# A minibinder for yeast glutaredoxin-5

The target is mitochondrial monothiol glutaredoxin-5 from Saccharomyces cerevisiae, a protein involved in iron-sulfur cluster transfer. The site addressed here combines a cysteine-bearing loop, exposed aromatic side chains and a cluster of basic residues.

Target sequence: LSTEIRKAIEDAIESAPVVLFMKGTPEFPKCGFSRATIGLLGNQGVDPAKFAAYNVLEDPELREGIKEFSEWPTIPQLYVNKEFIGGCDVITSMARSGELADLLEEAQALVPEEEEETKDR

Starting binder, 76 residues: QPLTEWERREALEELDDRISELVERGASIEEMKAALKELVALIEEGGLVQPLVYEGIFKDDPEAREIMERARRALQ

A model of the two together, with the target as the first chain:
Amino acid sequence: LSTEIRKAIEDAIESAPVVLFMKGTPEFPKCGFSRATIGLLGNQGVDPAKFAAYNVLEDPELREGIKEFSEWPTIPQLYVNKEFIGGCDVITSMARSGELADLLEEAQALVPEEEEETKDR
Amino acid sequence: QPLTEWERREALEELDDRISELVERGASIEEMKAALKELVALIEEGGLVQPLVYEGIFKDDPEAREIMERARRALQ
Repeated sequence: LSTEIRKAIEDAIESAPVVLFMKGTPEFPKCGFSRATIGLLGNQGVDPAKFAAYNVLEDPELREGIKEFSEWPTIPQLYVNKEFIGGCDVITSMARSGELADLLEEAQALVPEEEEETKDR
Repeated sequence: QPLTEWERREALEELDDRISELVERGASIEEMKAALKELVALIEEGGLVQPLVYEGIFKDDPEAREIMERARRALQ
């Protein structure tokens, strides 16, 4: 893993409390697994101000580098407070158990009820 | 030798990409069913992924419905 790619990954996971590396964008996901993951985050009420998504399809070196960095073989990949959480199946399981909600609440990344109005994300 | 969990995840991602690409370009239902069969076979080996993300695409095809029922049973 090159020094340049490692730094880019580190900068990305530090850019917000909740960071998702995905195929496509939150508005236009490009695979089923990325679509499911972004949907789960949205359903939990992730605050757009606390969330950043990075489209690995725009950067093949990033796509392969993030897999080496996390030692996880697939996209999407979720990071919360700089810690790798898991991919689509892990996040799905966590959503079903309530652990995802707990994690996002602990990270202060959920939209407060009085500010639950829709944004363009 | 059976696939490791790591190898299964890689195969599932590749199939997800393939199905998504086929849907985007409007491929035939027969092409998409071939990819779906491979996906369900991996799930039957011990899948950890939500395999039914594509269920709506195949709702009008009896063979595809049977394939999806296999996946549902494997996840029980």

All structures and binding outcomes here come from prediction, not measurement.

The binder's first helix initially lies across the site. Its W6 and R9 rest against target W72 and P73, its E13 and D17 face the basic cluster, and its D16 meets target C31, G32 and F33. A binder loop spanning positions 49 to 53 supplies further contacts. Mutations always refer to the binder, and each variant is made from the best design so far.

## The cysteine loop and its surroundings

The S20D variant is predicted to bind far less strongly than the starting design. Binder S20 touches target C31 and hydrogen-bonds to the backbone of target G32, whereas the aspartate variant cannot be placed reliably. An added charge may be costly in this close approach, and serine stays.

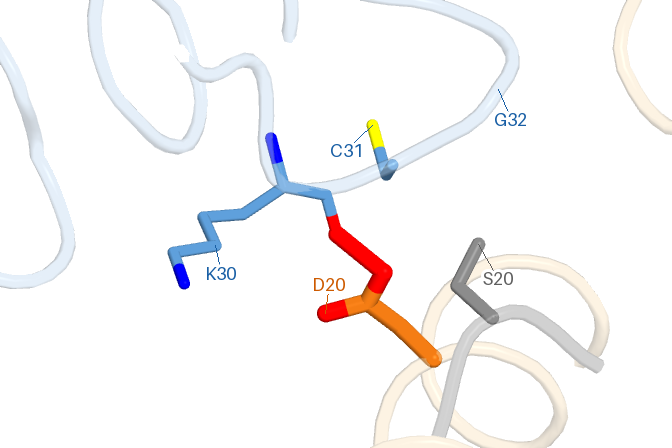
S20D beside target K30, C31 and G32, with the old side chain gray, the new one orange and target residues blue. Throughout, dashed lines are the polar contacts of just the one model drawn; the text counts only contacts that most of the models share.

Together, L12I, Q50V and V53P are expected to raise affinity. In the first helix, I12 keeps leucine's contact with target F33. In the binder loop, V50 gives up a hydrogen bond to target R96, but P53 reaches beyond target G32 to F33 and A36, and binder P51 meets target C88. A stiffer loop with a better nonpolar fit is a plausible cause, though no mutation is isolated. All three are carried forward.

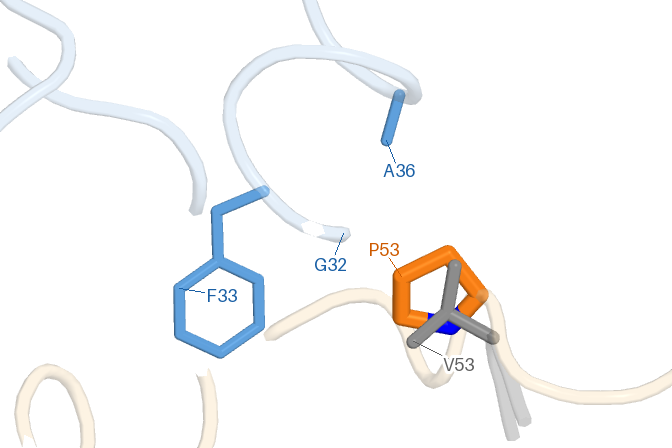
V53P with target G32, F33 and A36.

For E13Q, the prediction is greatly impaired binding. Binder E13 forms salt bridges with target K23, R63 and K67. Glutamine, similar in size but neutral, still touches target T74 and hydrogen-bonds to the I75 backbone, yet loses the salt bridges, and the binder loop shifts its contacts too. The charge appears to be what matters, so glutamate stays.

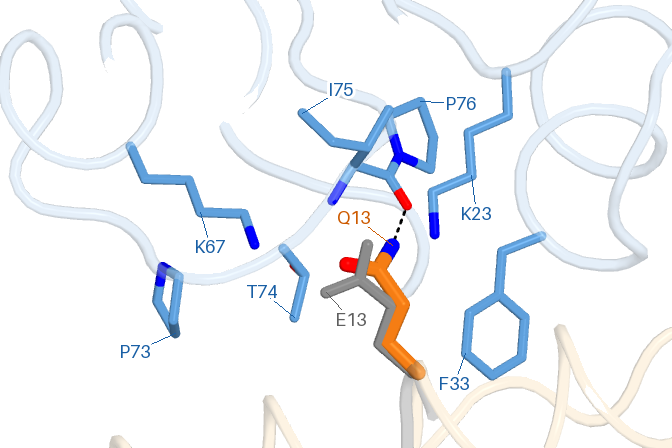
E13Q among target residues including K23, K67, T74 and I75.

With S20G, S28P and R70E, the modelled complex stays about as stable as before. Binder S20 by now only grazes the target's cysteine loop, as does glycine, so there is probably little to lose. Binder positions 28, in a loop, and 70, in the third helix, make no lasting target contact. The mutations are not kept.

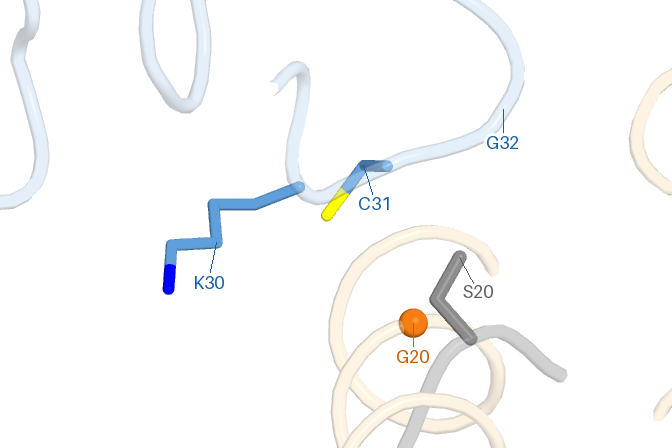
S20G near target K30, C31 and G32.

If tested, S20D with P51L and P53T is expected to come out far behind the best design so far. Binder D20 now hydrogen-bonds to the target G32 backbone and pairs with target R35, which also hydrogen-bonds to binder T53. However, binder L51 loses proline's contacts with target F33 and C88, and T53 also leaves that phenylalanine. The new polar bonds apparently cannot offset the lost packing or the cost of the aspartate.

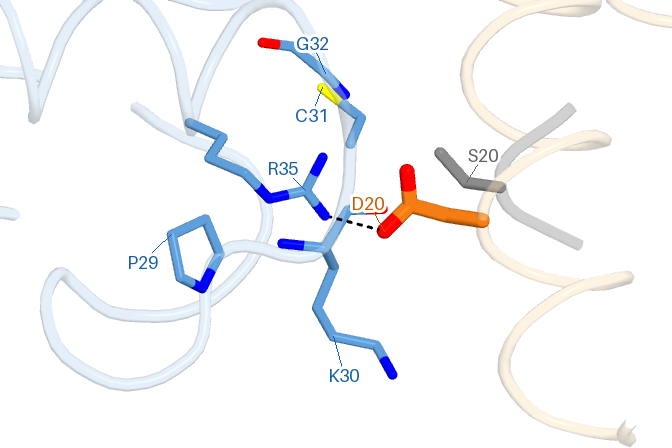
S20D with target P29, K30, C31, G32 and R35.

The combination S20V, V23A and V49N is computed to be highly favorable. Binder V20 settles against target C31, which serine only brushes, and a small hydrophobic group suits that sulfur-bearing neighbor. Binder A23, further along the helix, has no stable target contact, while N49 skims target D89 and R96 as valine does. The contacts point to V20 without separating its share, and all three mutations are carried forward.

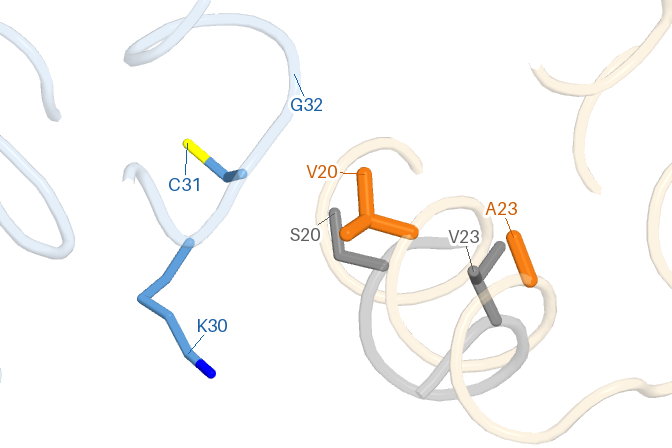
S20V and V23A with target K30, C31 and G32.

## The helix behind the contact face

In the prediction, the A35V variant seems to bind more strongly than the best design so far. Neither alanine nor valine at this second-helix position holds a contact with the target, so the contacts do not explain the gain. V35 is kept.

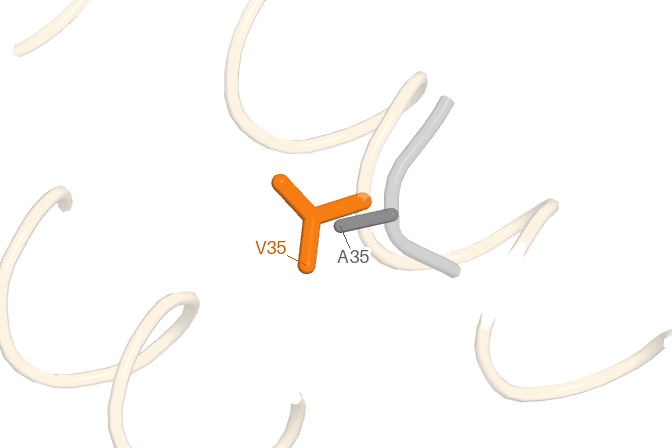
A35V, with no target residue near enough to draw.

L39M, in the same helix, is expected to leave affinity about the same. Neither side chain engages the target. Contacts appear elsewhere, including a hydrogen bond from binder N49 to target S93, but bring no clear benefit, and leucine stays.

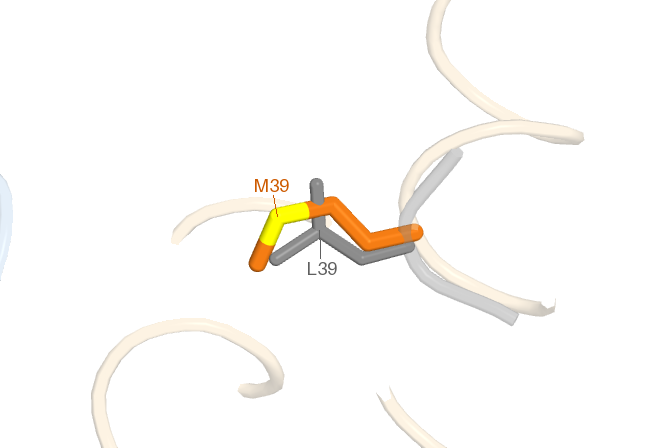
L39M, with no target residue within drawing range.

## The binder loop and the first helix

For I12L, P51Y and K59A, the computed result is severely impaired binding. No dependable bound arrangement emerges. Leucine at binder position 12 is already tolerated in the starting design, and binder K59 lies in a loop without steady target contact. Suspicion therefore falls on the bulky tyrosine, which replaces a proline nestled against target C88, D89 and T92.

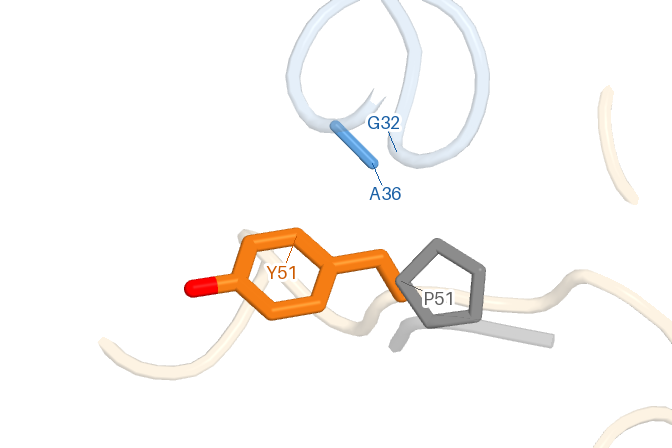
P51Y with target G32 and A36, the old binder laid onto the new pose.

Owing to E10R, E13Q and P53N, the modelled complex weakens sharply, and its geometry becomes uncertain. The variant repeats the harmful neutralization of binder E13, puts a positive side chain near target K67, and replaces the proline beside target F33 with a polar amide. Each could contribute.

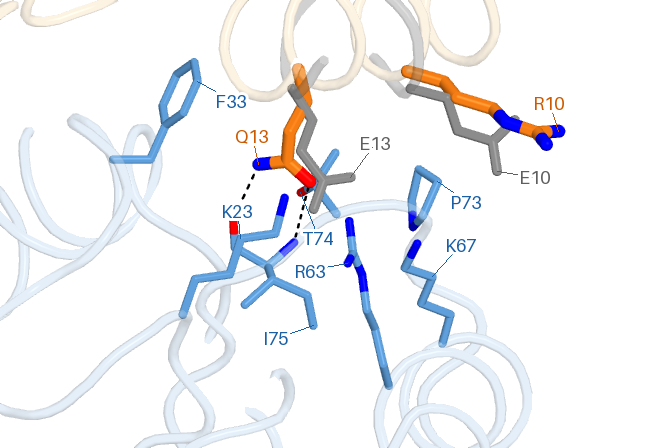
E13Q and E10R with target residues including K23, R63, K67 and P73.

A variant with W6F, P53I and M68H is predicted to fall far behind the best design so far. Binder W6 spans target E71, W72 and P73, while the smaller phenylalanine reaches only P73. Binder I53 touches target R35 in place of F33, and H68 in the binder's third helix makes no stable contact. Reduced coverage of the target's aromatic residues is a likely cause.

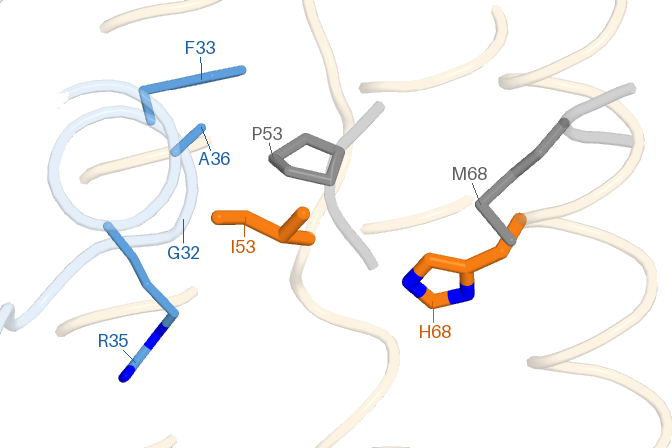
P53I and M68H with target G32, F33, R35 and A36.

M32I has no appreciable effect on predicted binding. This second-helix position does not engage the target with either side chain. Binder E10 gains contact with target P73 while binder P51 loses target T92, and methionine is retained.

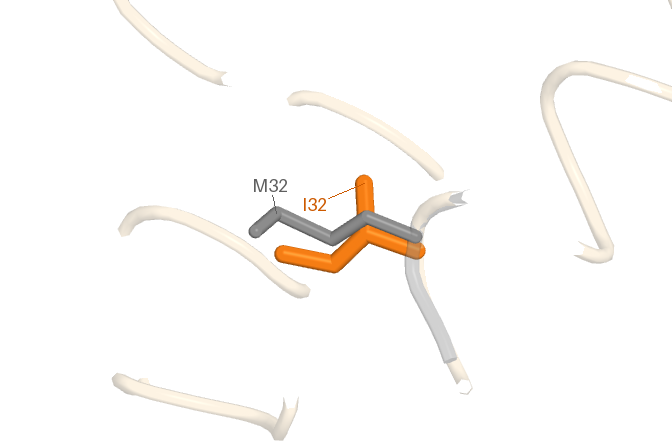
M32I, with no target residue close enough to show.

## The charged contacts and neighboring surfaces

The variant carrying R9N, E13V and N49R appears, by computation, to bind far less strongly. Binder R9 lies along target W72 and P73 and pairs with D89, but the short asparagine loses that reach. Binder V13 touches target F33 and T74 yet offers the basic cluster no charge, and binder position 49 remains peripheral. A new salt bridge from binder E10 to target K67 evidently does not compensate.

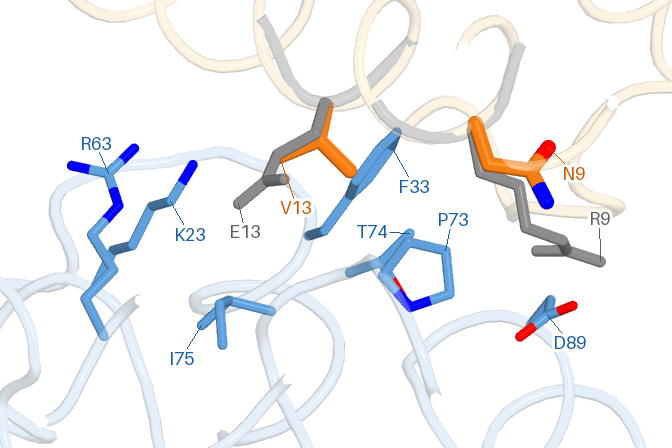
E13V and R9N with target residues including K23, R63, P73 and D89.

A41P, N49A and P51E together are expected to lower affinity greatly. The backbone of binder A49 gains a hydrogen bond to target T92, but binder E51 abandons proline's patch, perhaps repelled by target D89. Proline at binder position 41 makes no lasting target contact, though it may distort the second helix.

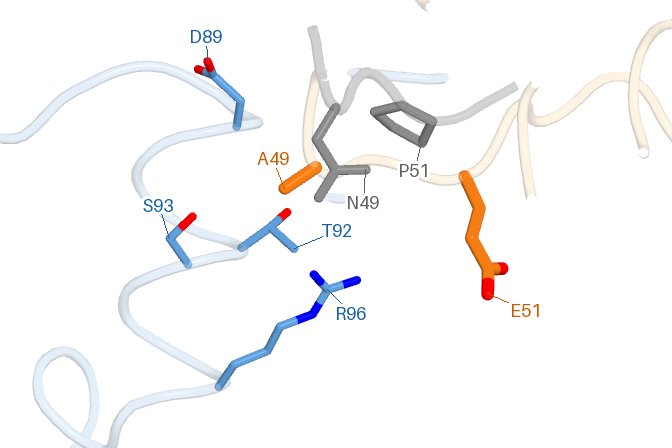
P51E and N49A with target D89, T92, S93 and R96, the old binder laid onto the new pose.

The prediction for E10Y, E13M and E24I is much poorer binding, with no trustworthy placement of the binder. All three remove negative charge from the first helix. Binder E10 and E24 only brush the target, so losing the salt bridges of E13 is the likeliest explanation.

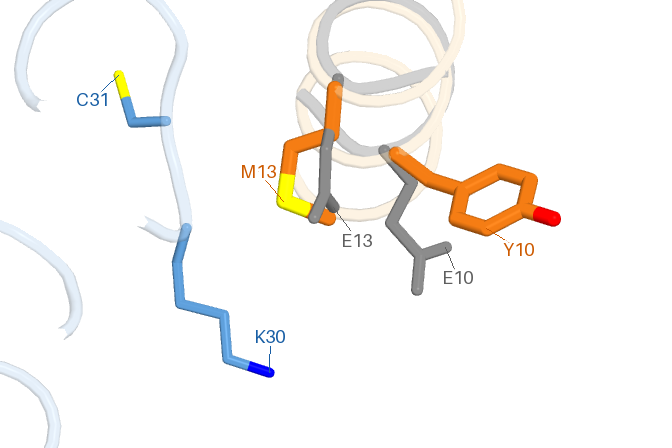
E13M and E10Y with target K30 and C31, the old binder laid onto the new pose.

With W6R, R9N and P51R, the complex is predicted to weaken drastically. No reliable structure shows the new contacts. The original binder residues cover target W72, P73 and the patch around D89, so the variant probably loses several supports at once.

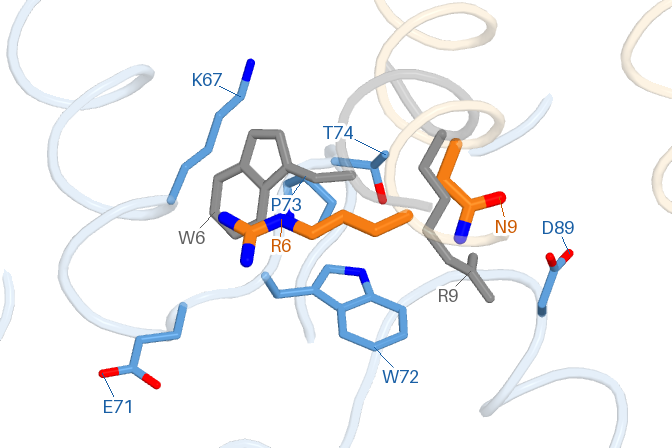
R9N and W6R with target residues including E71, W72, P73 and D89.

In a test, V20N with R25S and P53V would be expected to trail the best design so far by a wide margin. Binder N20 still touches target C31 and adds a hydrogen bond to R35, while binder position 25, in the same helix, stays out of contact. Binder V53 lacks proline's contact with target F33, and binder P51 slips from target D89. A looser loop, a more polar position 20, or both may be responsible.

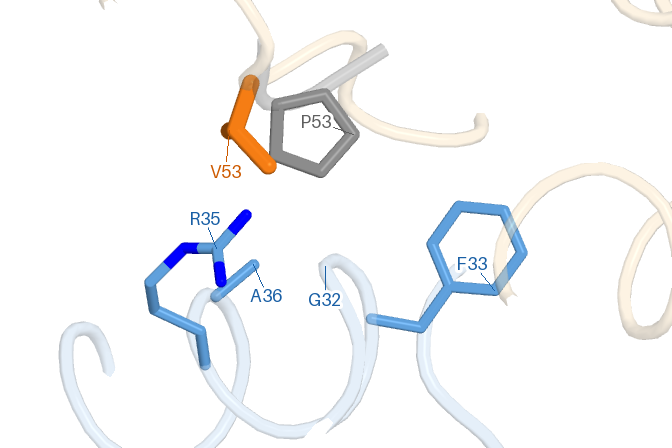
P53V with target G32, F33, R35 and A36.

The set E10V, E13N and P51V is computed to be strongly unfavorable. Binder V10 remains marginal, and V51 keeps proline's partners while adding target F33. Binder N13 hydrogen-bonds to target K23 and the I75 backbone but forms no salt bridges, and binder R9 loses its pairing with target D89. Again, neutral contacts seem a poor substitute for complementary charges.

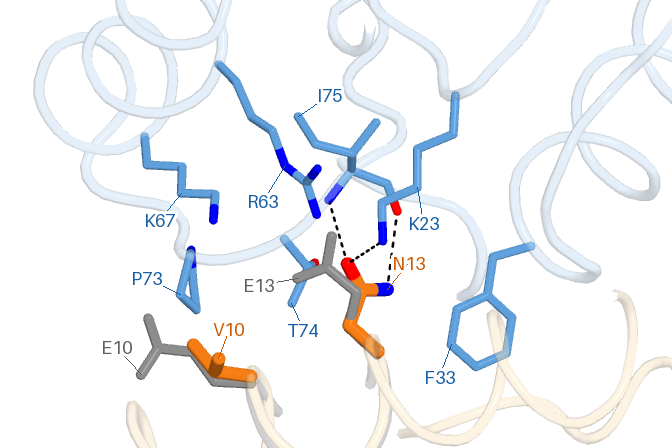
E13N and E10V with target residues including K23, R63, K67 and I75.

## The interface as a whole

The best design overall carries L12I, S20V, V23A, A35V, V49N, Q50V and V53P. It has a confidently modelled interface and is predicted to bind far better than the starting design.

Final sequence: QPLTEWERREAIEELDDRIVELAERGASIEEMKAVLKELVALIEEGGLNVPLPYEGIFKDDPEAREIMERARRALQ

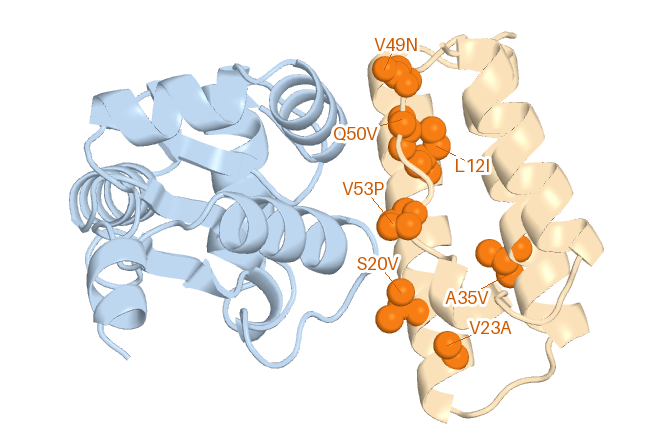
The final complex, with the target pale blue, the binder pale orange and side chains that differ from the start as orange spheres.

The predictions favor a helix that presents acidic side chains to target K23, R63 and K67. Binder E13 has the clearest support, with D17 sharing the basic patch and D16 hydrogen-bonding to the backbone of target G32 and F33, although neither aspartate is varied. On the same helix, the favored design has a broad aromatic W6 against target W72 and P73, a long cationic R9 reaching target D89, and hydrophobic I12 and V20 against target F33 and C31 respectively.

In the binder loop, the predictions favor compact nonpolar residues: V50 and P53 around target F33, and P51 against target C88, D89 and T92. Most of these preferences are inferred from combined mutations, whereas valine at binder position 35 helps on its own, for reasons the contacts leave open. The predictions argue against neutralizing binder position 13 or placing aspartate at 20 and, less directly, against replacing W6, R9 or the prolines at 51 and 53, even when new hydrogen bonds appear in exchange.